Nanobody substitutions at the interface with 7,8-dihydroneopterin aldolase

Target, 7,8-dihydroneopterin aldolase from Actinomycetota (possibly one domain of it): MTQKIQIKGLRVYGYHGVMEHERDEGQYFIIDASIKVDAKRASSTDDISNTVSYAEIAQLIADNVRHNPVNLLETLAQRIADEVLLAARPWAKSVKITVSKPDAPIDLYFDTVAVTAKAKRQS

Starting binder, a 117-residue nanobody: QVQLQESGGGLVQAGGSLRLSCAASGSSSSIFRAGWYRQAPGKQRELVAVIGPKSIHYADSVKGRFTISRDNAKNTVYLQMDSLRPEDTAVYYCNALMRSNLETTYWGQGTQVTVSS

Modelled complex:
């Protein structure tokens, strides 16, 4: 049985992007994370050492977004997904990360642009 | 050519208030994104506040004391500075990204803010 841990709407200021003003001045990014975990281990013991702390994962995501700027939103999303999967071993089966860029420098009307990346446990 | 003009700087006692303005001229295009920066003598320029189409961001040092706003009809950005402290003394610069050219950032010449104890 698979359970899901979700973090929705995590807002972090970062400097990712291809344009000079994005790199120099930054903007907010919004992170949605969904982590599928193996419920057989976690639910059977009720032991915090046998599951993933969403507080620690949220902090890890925020730290990832704050540092080491990249050019592409796809690159950022995949980097977060890979790091979260690694940090949530051995319990996490997969991680889905959506990175939203509501202030993207595009002169059109939209709520946001976003990219979704996935990372899966190797069998 | 797009020009940014800061105004509203001056000398003020600690605990006082100032309102800075940054008016864009030389284009019919509206501001997409604008920011306020400051540079004190002997220090690097630092971000104070940014206003974009969806979001506002403040440096931790000014949160709760400064408010950025904009008037799109006047192509003007404001920085309301309350509860001023001597460490807020600096030259304040605005910049803007105009909707007509999202690759070019324009900068003002700066306005001095001096907060005396």
């Amino acid at each position: 049985m698979t359970q899901k841990i979700q973090i929705k709407g995590l807002r972090v200021y970062g400097y990712h992007g291809v344009m000079e003003h994005e790199r120099d001045e930054g903007q907010y990014f919004i992170i949605d994370a969904s982590i599928k975990v193996d419920a057989k281990r976690a639910s059977s013991t009720d032991d915090i050492s046998n599951t993933v702390s969403y507080a620690e994962i949220a902090q890890l995501i925020a730290d990832n977004v704050r540092h080491n700027p990249v050019n592409l939103l796809e690159t950022l999303a995949q980097r977060i997904a890979d790091e979260v999967l690694l940090a949530a071993r051995p319990w996490a089966k997969s991680v889905k990360i959506t990175v939203s860029k509501p202030d993207a420098p595009i002169d059109l009307y939209f709520d946001t642009v976003a990219v979704t990346a996935k990372a899966k446990r190797q069998s | 050519q797009v020009q940014l003009q800061e105004s509203g700087g001056g000398l003020v006692q600690a605990g006082g208030s100032l309102r800075l303005s940054c008016a864009a001229s030389g284009s019919s295009s509206s501001i997409f994104r604008a920011g306020w920066y400051r540079q004190a003598p002997g220090k690097q320029r630092e971000l104070v506040a940014v206003i974009g189409p969806k979001s506002i961001h403040y440096a931790d040092s000014v949160k709760g004391r400064f408010t950025i706003s904009r008037d799109n009809a006047k192509n003007t950005v404001y920085l309301q500075m309350d509860s001023l402290r001597p460490e807020d003394t600096a030259v304040y610069y605005c910049n803007a990204l105009m909707r007509s050219n999202l690759e070019t950032t324009y900068w003002g010449q700066g306005t001095q803010v001096t907060v005396s104890s």

The site on the target takes in strand residues R11, Y13, Q27 and Y28, helical residues H21, E22 and D24, and loop residues M19, E25, G26, P102 to D107, F110 and D111. It mixes many acidic side chains with aromatic rings and prolines. Numbering runs sequentially along each chain and follows no antibody scheme.

None of these nanobodies has been made or assayed, so every structure and binding effect is a prediction. Each variant is compared with the parent, meaning the best design up to that point, and substitutions are always in the binder.

H57→D, in CDR2, is predicted to weaken binding sharply. The parent's histidine lies against target Y13 and Y28 and hydrogen bonds to Y28. The variant cannot be placed reliably on the target, so its contacts are unknown. Aspartate probably suits the position poorly because it has no ring to set against the tyrosines and brings negative charge to an already acidic site.

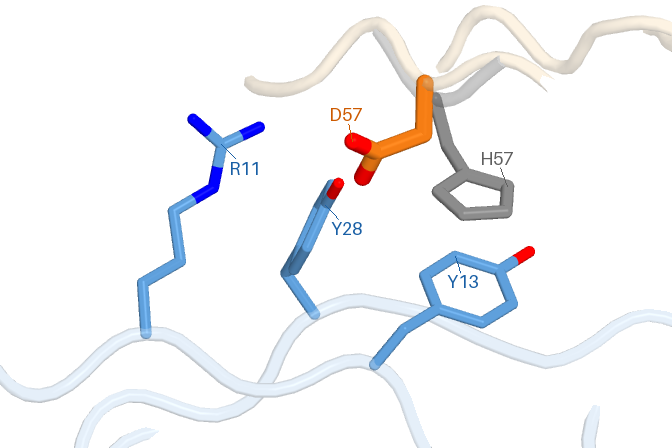
H57→D overlaid on the parent's pose near target R11, Y13 and Y28, with the old side chain gray, the new one orange and target residues blue. Here and below, any dashes link polar atoms that lie close in one sampled model; the discussion ignores those that don't recur across predictions.

With S28→I in CDR1, predicted affinity is essentially unchanged. Neither serine nor isoleucine makes a lasting contact with the target, so the added hydrophobic bulk apparently has nothing to bury against. The parent keeps its serine.

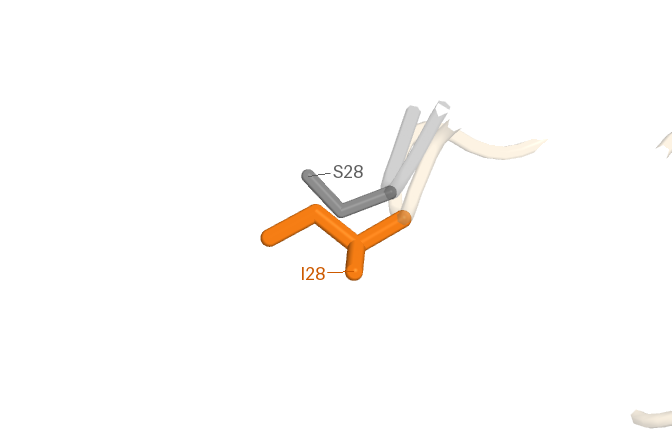
S28→I, with no target residue near enough to be drawn.

R33→P, also in CDR1, makes predicted affinity fall steeply. The arginine forms a salt bridge with target E25 and hydrogen bonds to Y13 and to the backbone of E25 and G26. Proline can supply none of this and also restricts the binder's backbone, either of which could explain why the variant has no dependable binding mode.

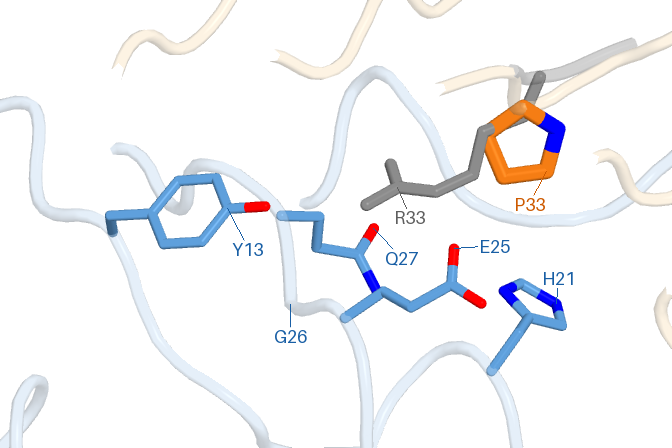
R33→P overlaid on the parent's pose, with target Y13, H21, E25, G26 and Q27.

Predicted affinity is lower with P53→I in CDR2. Proline rests against target D103, whereas isoleucine meets that residue through a backbone hydrogen bond, and binder K54 gains a salt bridge to target D111. These new polar contacts do not account for the decline. Proline's packing, or its hold on the shape of the loop, may be worth more than they are.

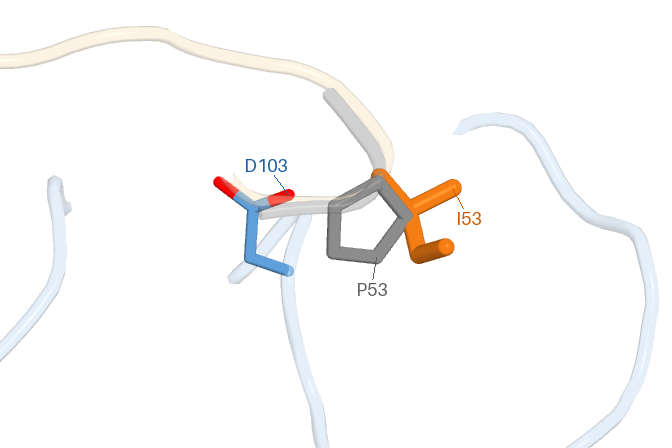
P53→I beside target D103.

In CDR3, L97→A is computed to be unfavorable. Leucine sits against target H21, while alanine makes no sustained contact. Binder R33 now leans on H21 and loses its hydrogen bond to target Y13, and the backbone hydrogen bond from binder I56 to target R11 also goes. The simplest reading is that alanine is too short to cover the histidine.

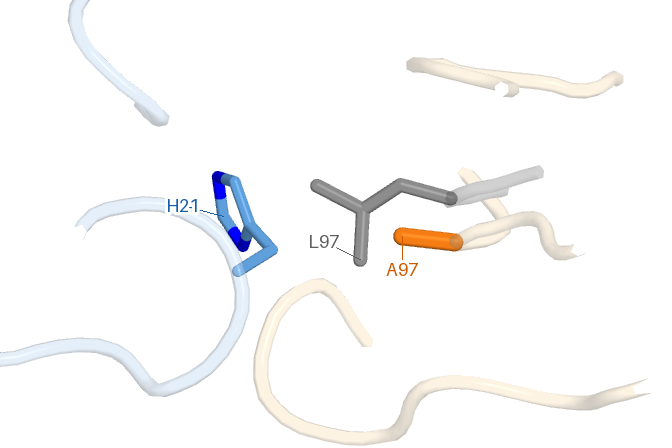
L97→A beside target H21.

L97→N leaves predicted affinity about level, and leucine stays in the parent. Asparagine still reaches target H21. Binder R33 also gains contact with H21, K54 forms a salt bridge with target D111, and L102 meets target M19. The hydrogen bonds to target Y13 and R11 disappear as they do with alanine, along with the one from R33 to the target G26 backbone. Those shared losses therefore seem insufficient to explain the alanine result, and reaching H21 may matter more at position 97 than being hydrophobic.

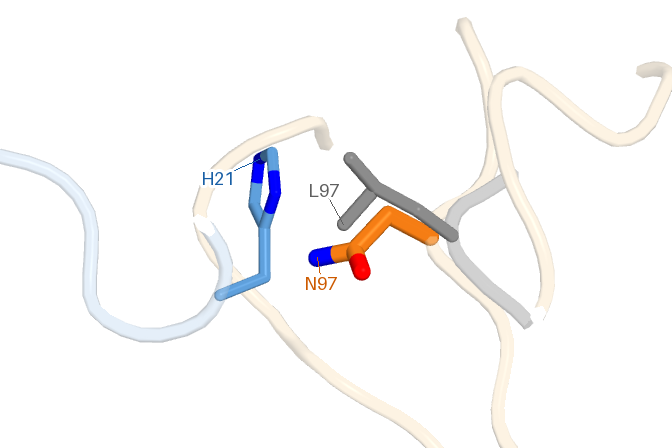
L97→N beside target H21.

For R33→S, predicted affinity is far lower. Serine is uncharged and too short to reproduce the arginine's links to target Y13, E25 and G26, and the modelled complex is too uncertain to show what replaces them. Since serine lacks proline's backbone restriction, the two variants together point to loss of the arginine side chain as the main cost.

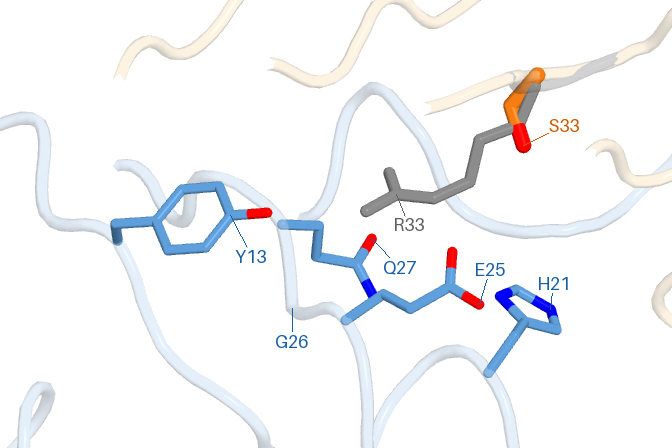
R33→S overlaid on the parent's pose, with target Y13, H21, E25, G26 and Q27.

K54→S, in CDR2, is predicted to weaken binding. Lysine extends along target P102, D103 and D111, hydrogen bonds to the F110 backbone, and uses its own backbone to bond to D103. Serine keeps that backbone bond and adds a side-chain bond to D103, but touches none of the other residues. A long, positively charged side chain appears to make better use of this acidic loop.

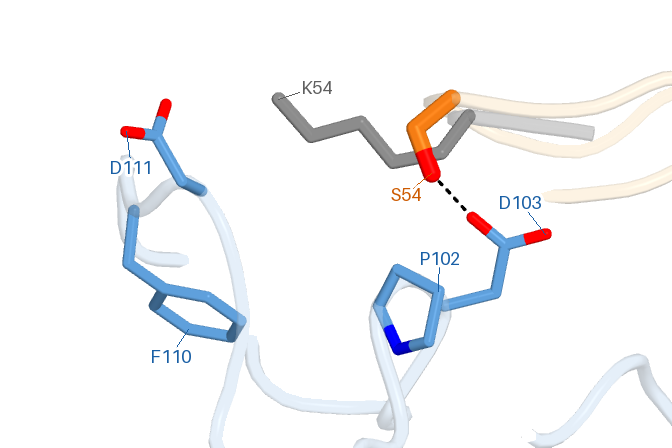
K54→S with target P102, D103, F110 and D111.

Predicted affinity falls with F32→Y in CDR1. Phenylalanine lies against target P105, and the tyrosine variant's placement is too doubtful for its contacts to be read. The only chemical difference is a hydroxyl, which may crowd the target loop or be buried without a partner.

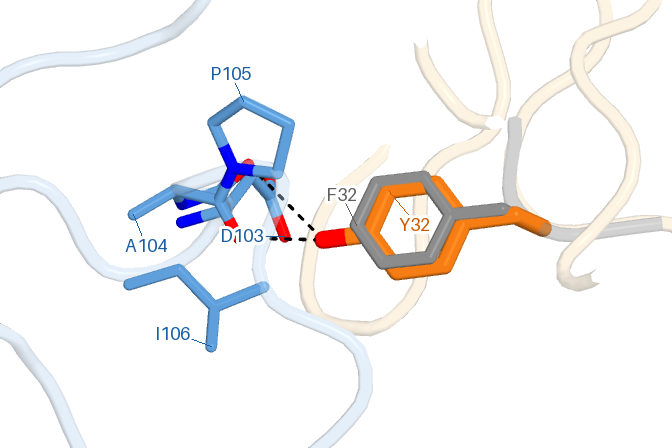
F32→Y with target D103, A104, P105 and I106.

F32→M is computed to be favorable, and this variant becomes the parent. Methionine keeps the contact with target P105 and extends it to I106 and D107. Elsewhere, binder R33 gains packing against target E25 and binder T105 against target H21, while binder L102 leaves target P105. A flexible nonpolar chain probably follows this loop more closely than either rigid aromatic ring can.

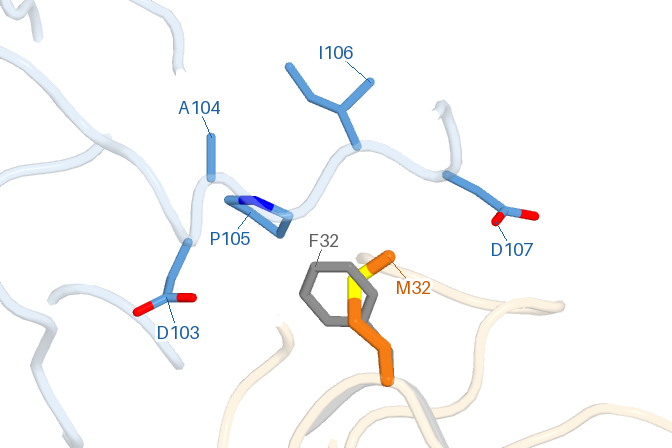
F32→M with target D103, A104, P105, I106 and D107.

R99→I in CDR3 brings a large fall in predicted affinity. Arginine lies along target D107 and forms a salt bridge with it, and with isoleucine no trustworthy complex emerges. The likely cost is that a short hydrocarbon side chain leaves the aspartate without its charge partner.

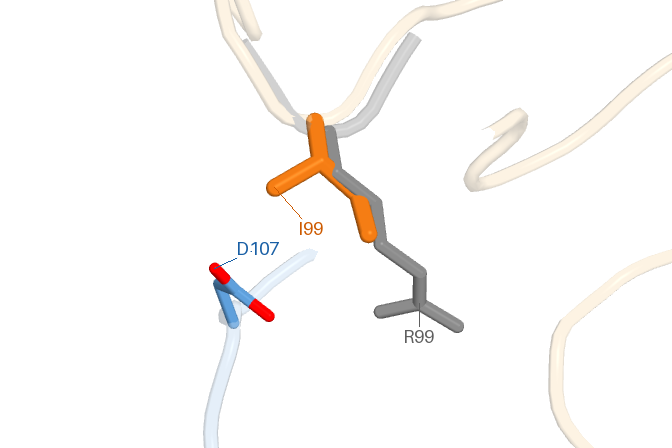
R99→I beside target D107.

With G52→L in CDR2, predicted affinity rises, and the leucine is carried forward alongside M32. Glycine only grazes target D103, whereas leucine fits against both Q27 and D103. This suggests that it fills space left empty in the parent. Although both target residues are polar, the carbon portions of their side chains can pack against a nonpolar partner.

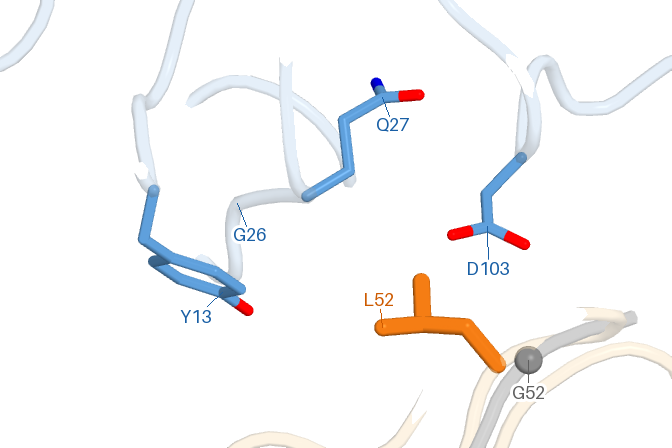
G52→L with target Y13, G26, Q27 and D103.

L52→I is predicted to weaken binding greatly. The parent's leucine contacts target Q27 and D103, but the isoleucine variant has no reliable placement. The two side chains are isomers, so shape is the probable cause: isoleucine branches right next to the backbone, where it may crowd its neighbors or distort CDR2.

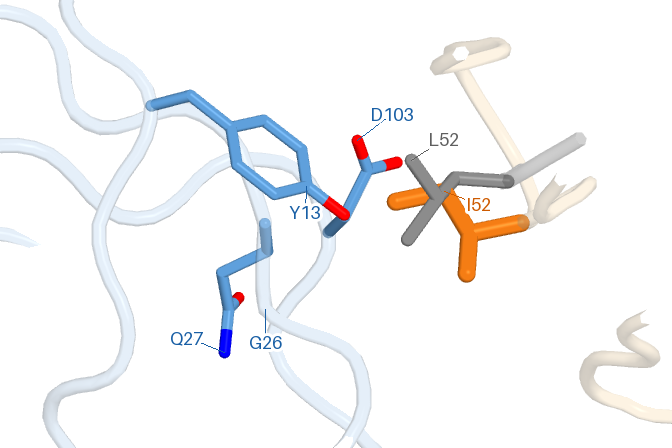
L52→I with target Y13, G26, Q27 and D103.

Predicted affinity is higher with N95→Y in CDR3, and tyrosine joins M32 and L52 in the parent. Asparagine hydrogen bonds to target E25, while tyrosine presses against it. Binder R33 rearranges, giving up its salt bridge to E25 and its bond to the target G26 backbone, and gaining hydrogen bonds to target H21 and Q27 as well as packing against H21. Binder L102 loses a backbone hydrogen bond to H21. The gain could come from the ring's broader surface, from the arginine's new partners, or from both. It also implies that the salt bridge from R33 is dispensable in this setting.

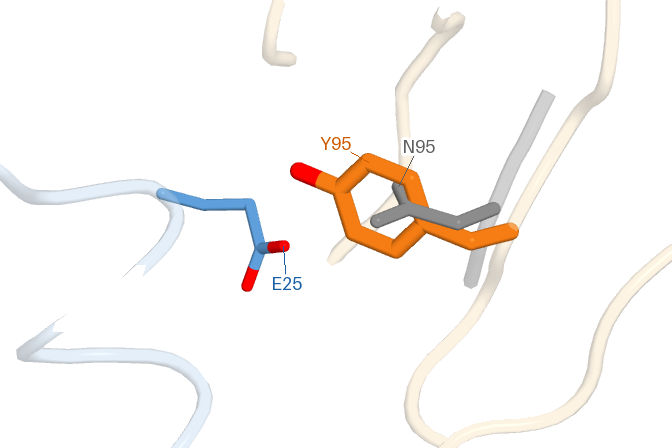
N95→Y beside target E25.

E103→M, further along CDR3, makes no appreciable difference to predicted affinity and is not kept. Both side chains merely brush target M19. Removing a negative charge might be expected to help against an acidic site, but this position seems too peripheral for that to count.

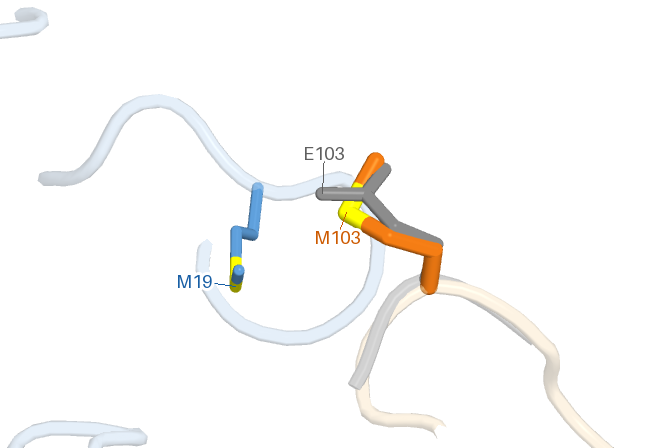
E103→M beside target M19.

L52→N is computed to be unfavorable. Asparagine keeps the contact with target D103 but loses Q27. Binder R33 gives up its hydrogen bonds to target Q27 and the D103 backbone and returns to the G26 backbone, binder H57 loses its bond to target Y28, and binder V50 gains packing against target E25. With the glycine and isoleucine results, this suggests that position 52 needs leucine's particular shape and nonpolar surface, which may also help hold neighboring side chains in place.

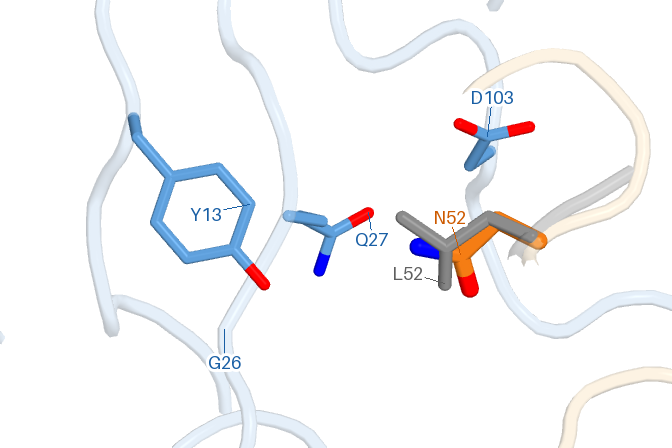
L52→N with target Y13, G26, Q27 and D103.

V50→A in CDR2 makes predicted affinity fall sharply. Valine has only glancing contact with target Y13 and E25, and alanine retains just that with Y13, so direct contacts explain little of the effect. However, binder R33 loses its hydrogen bond to target Q27, and binder framework residue Y37 loses its bond to target E25. Valine may work as a support that positions these other side chains.

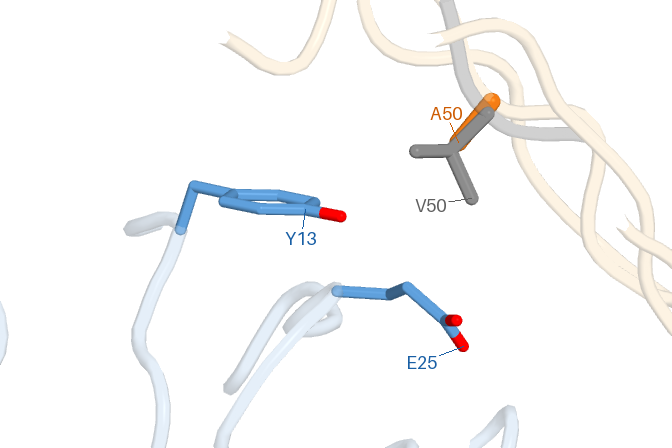
V50→A with target Y13 and E25.

The best design overall is F32→M/G52→L/N95→Y. Its predicted affinity is much higher than that of the starting nanobody, and its interface is modelled with confidence.

Final binder: QVQLQESGGGLVQAGGSLRLSCAASGSSSSIMRAGWYRQAPGKQRELVAVILPKSIHYADSVKGRFTISRDNAKNTVYLQMDSLRPEDTAVYYCYALMRSNLETTYWGQGTQVTVSS

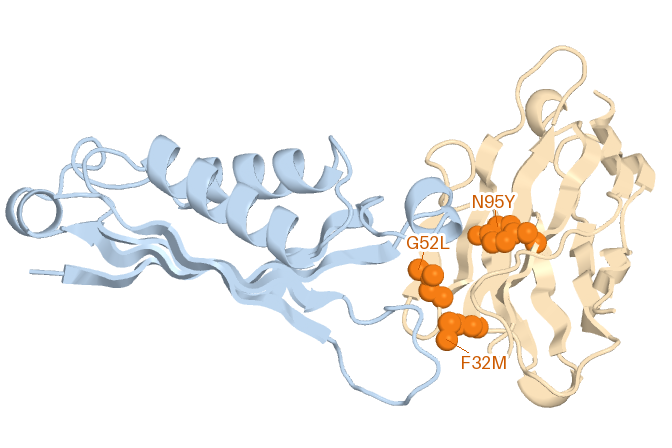
The final complex, with the target pale blue, the binder pale orange and the side chains that differ from the start shown as orange spheres.

Against this target, the predictions favor long, positively charged side chains at binder positions 33, 54 and 99. In the final design, R33 hydrogen bonds to target H21, Q27 and the D103 backbone, K54 reaches the backbone of target P102, F110 and D111, and R99 pairs with target D107. Binder H57 supplies a ring against target Y13 and a hydrogen bond to Y28. Binder Y37 hydrogen bonds to target E25, and S55 to target D103, though neither position is varied here.

Around these polar contacts, the predictions favor closely fitted packing: flexible methionine at 32 along target P105 to D107, leucine at 52 against target Q27 and D103, and tyrosine at 95 against target E25. They also favor keeping valine at 50, proline at 53 and a side chain at 97 long enough to reach target H21. They argue against replacing the basic residues with short neutral ones, and against aspartate at 57, tyrosine at 32, isoleucine or asparagine at 52, and alanine at 50 or 97. Added hydrophobicity at positions 28 and 103, which make little or no contact, brings no predicted benefit.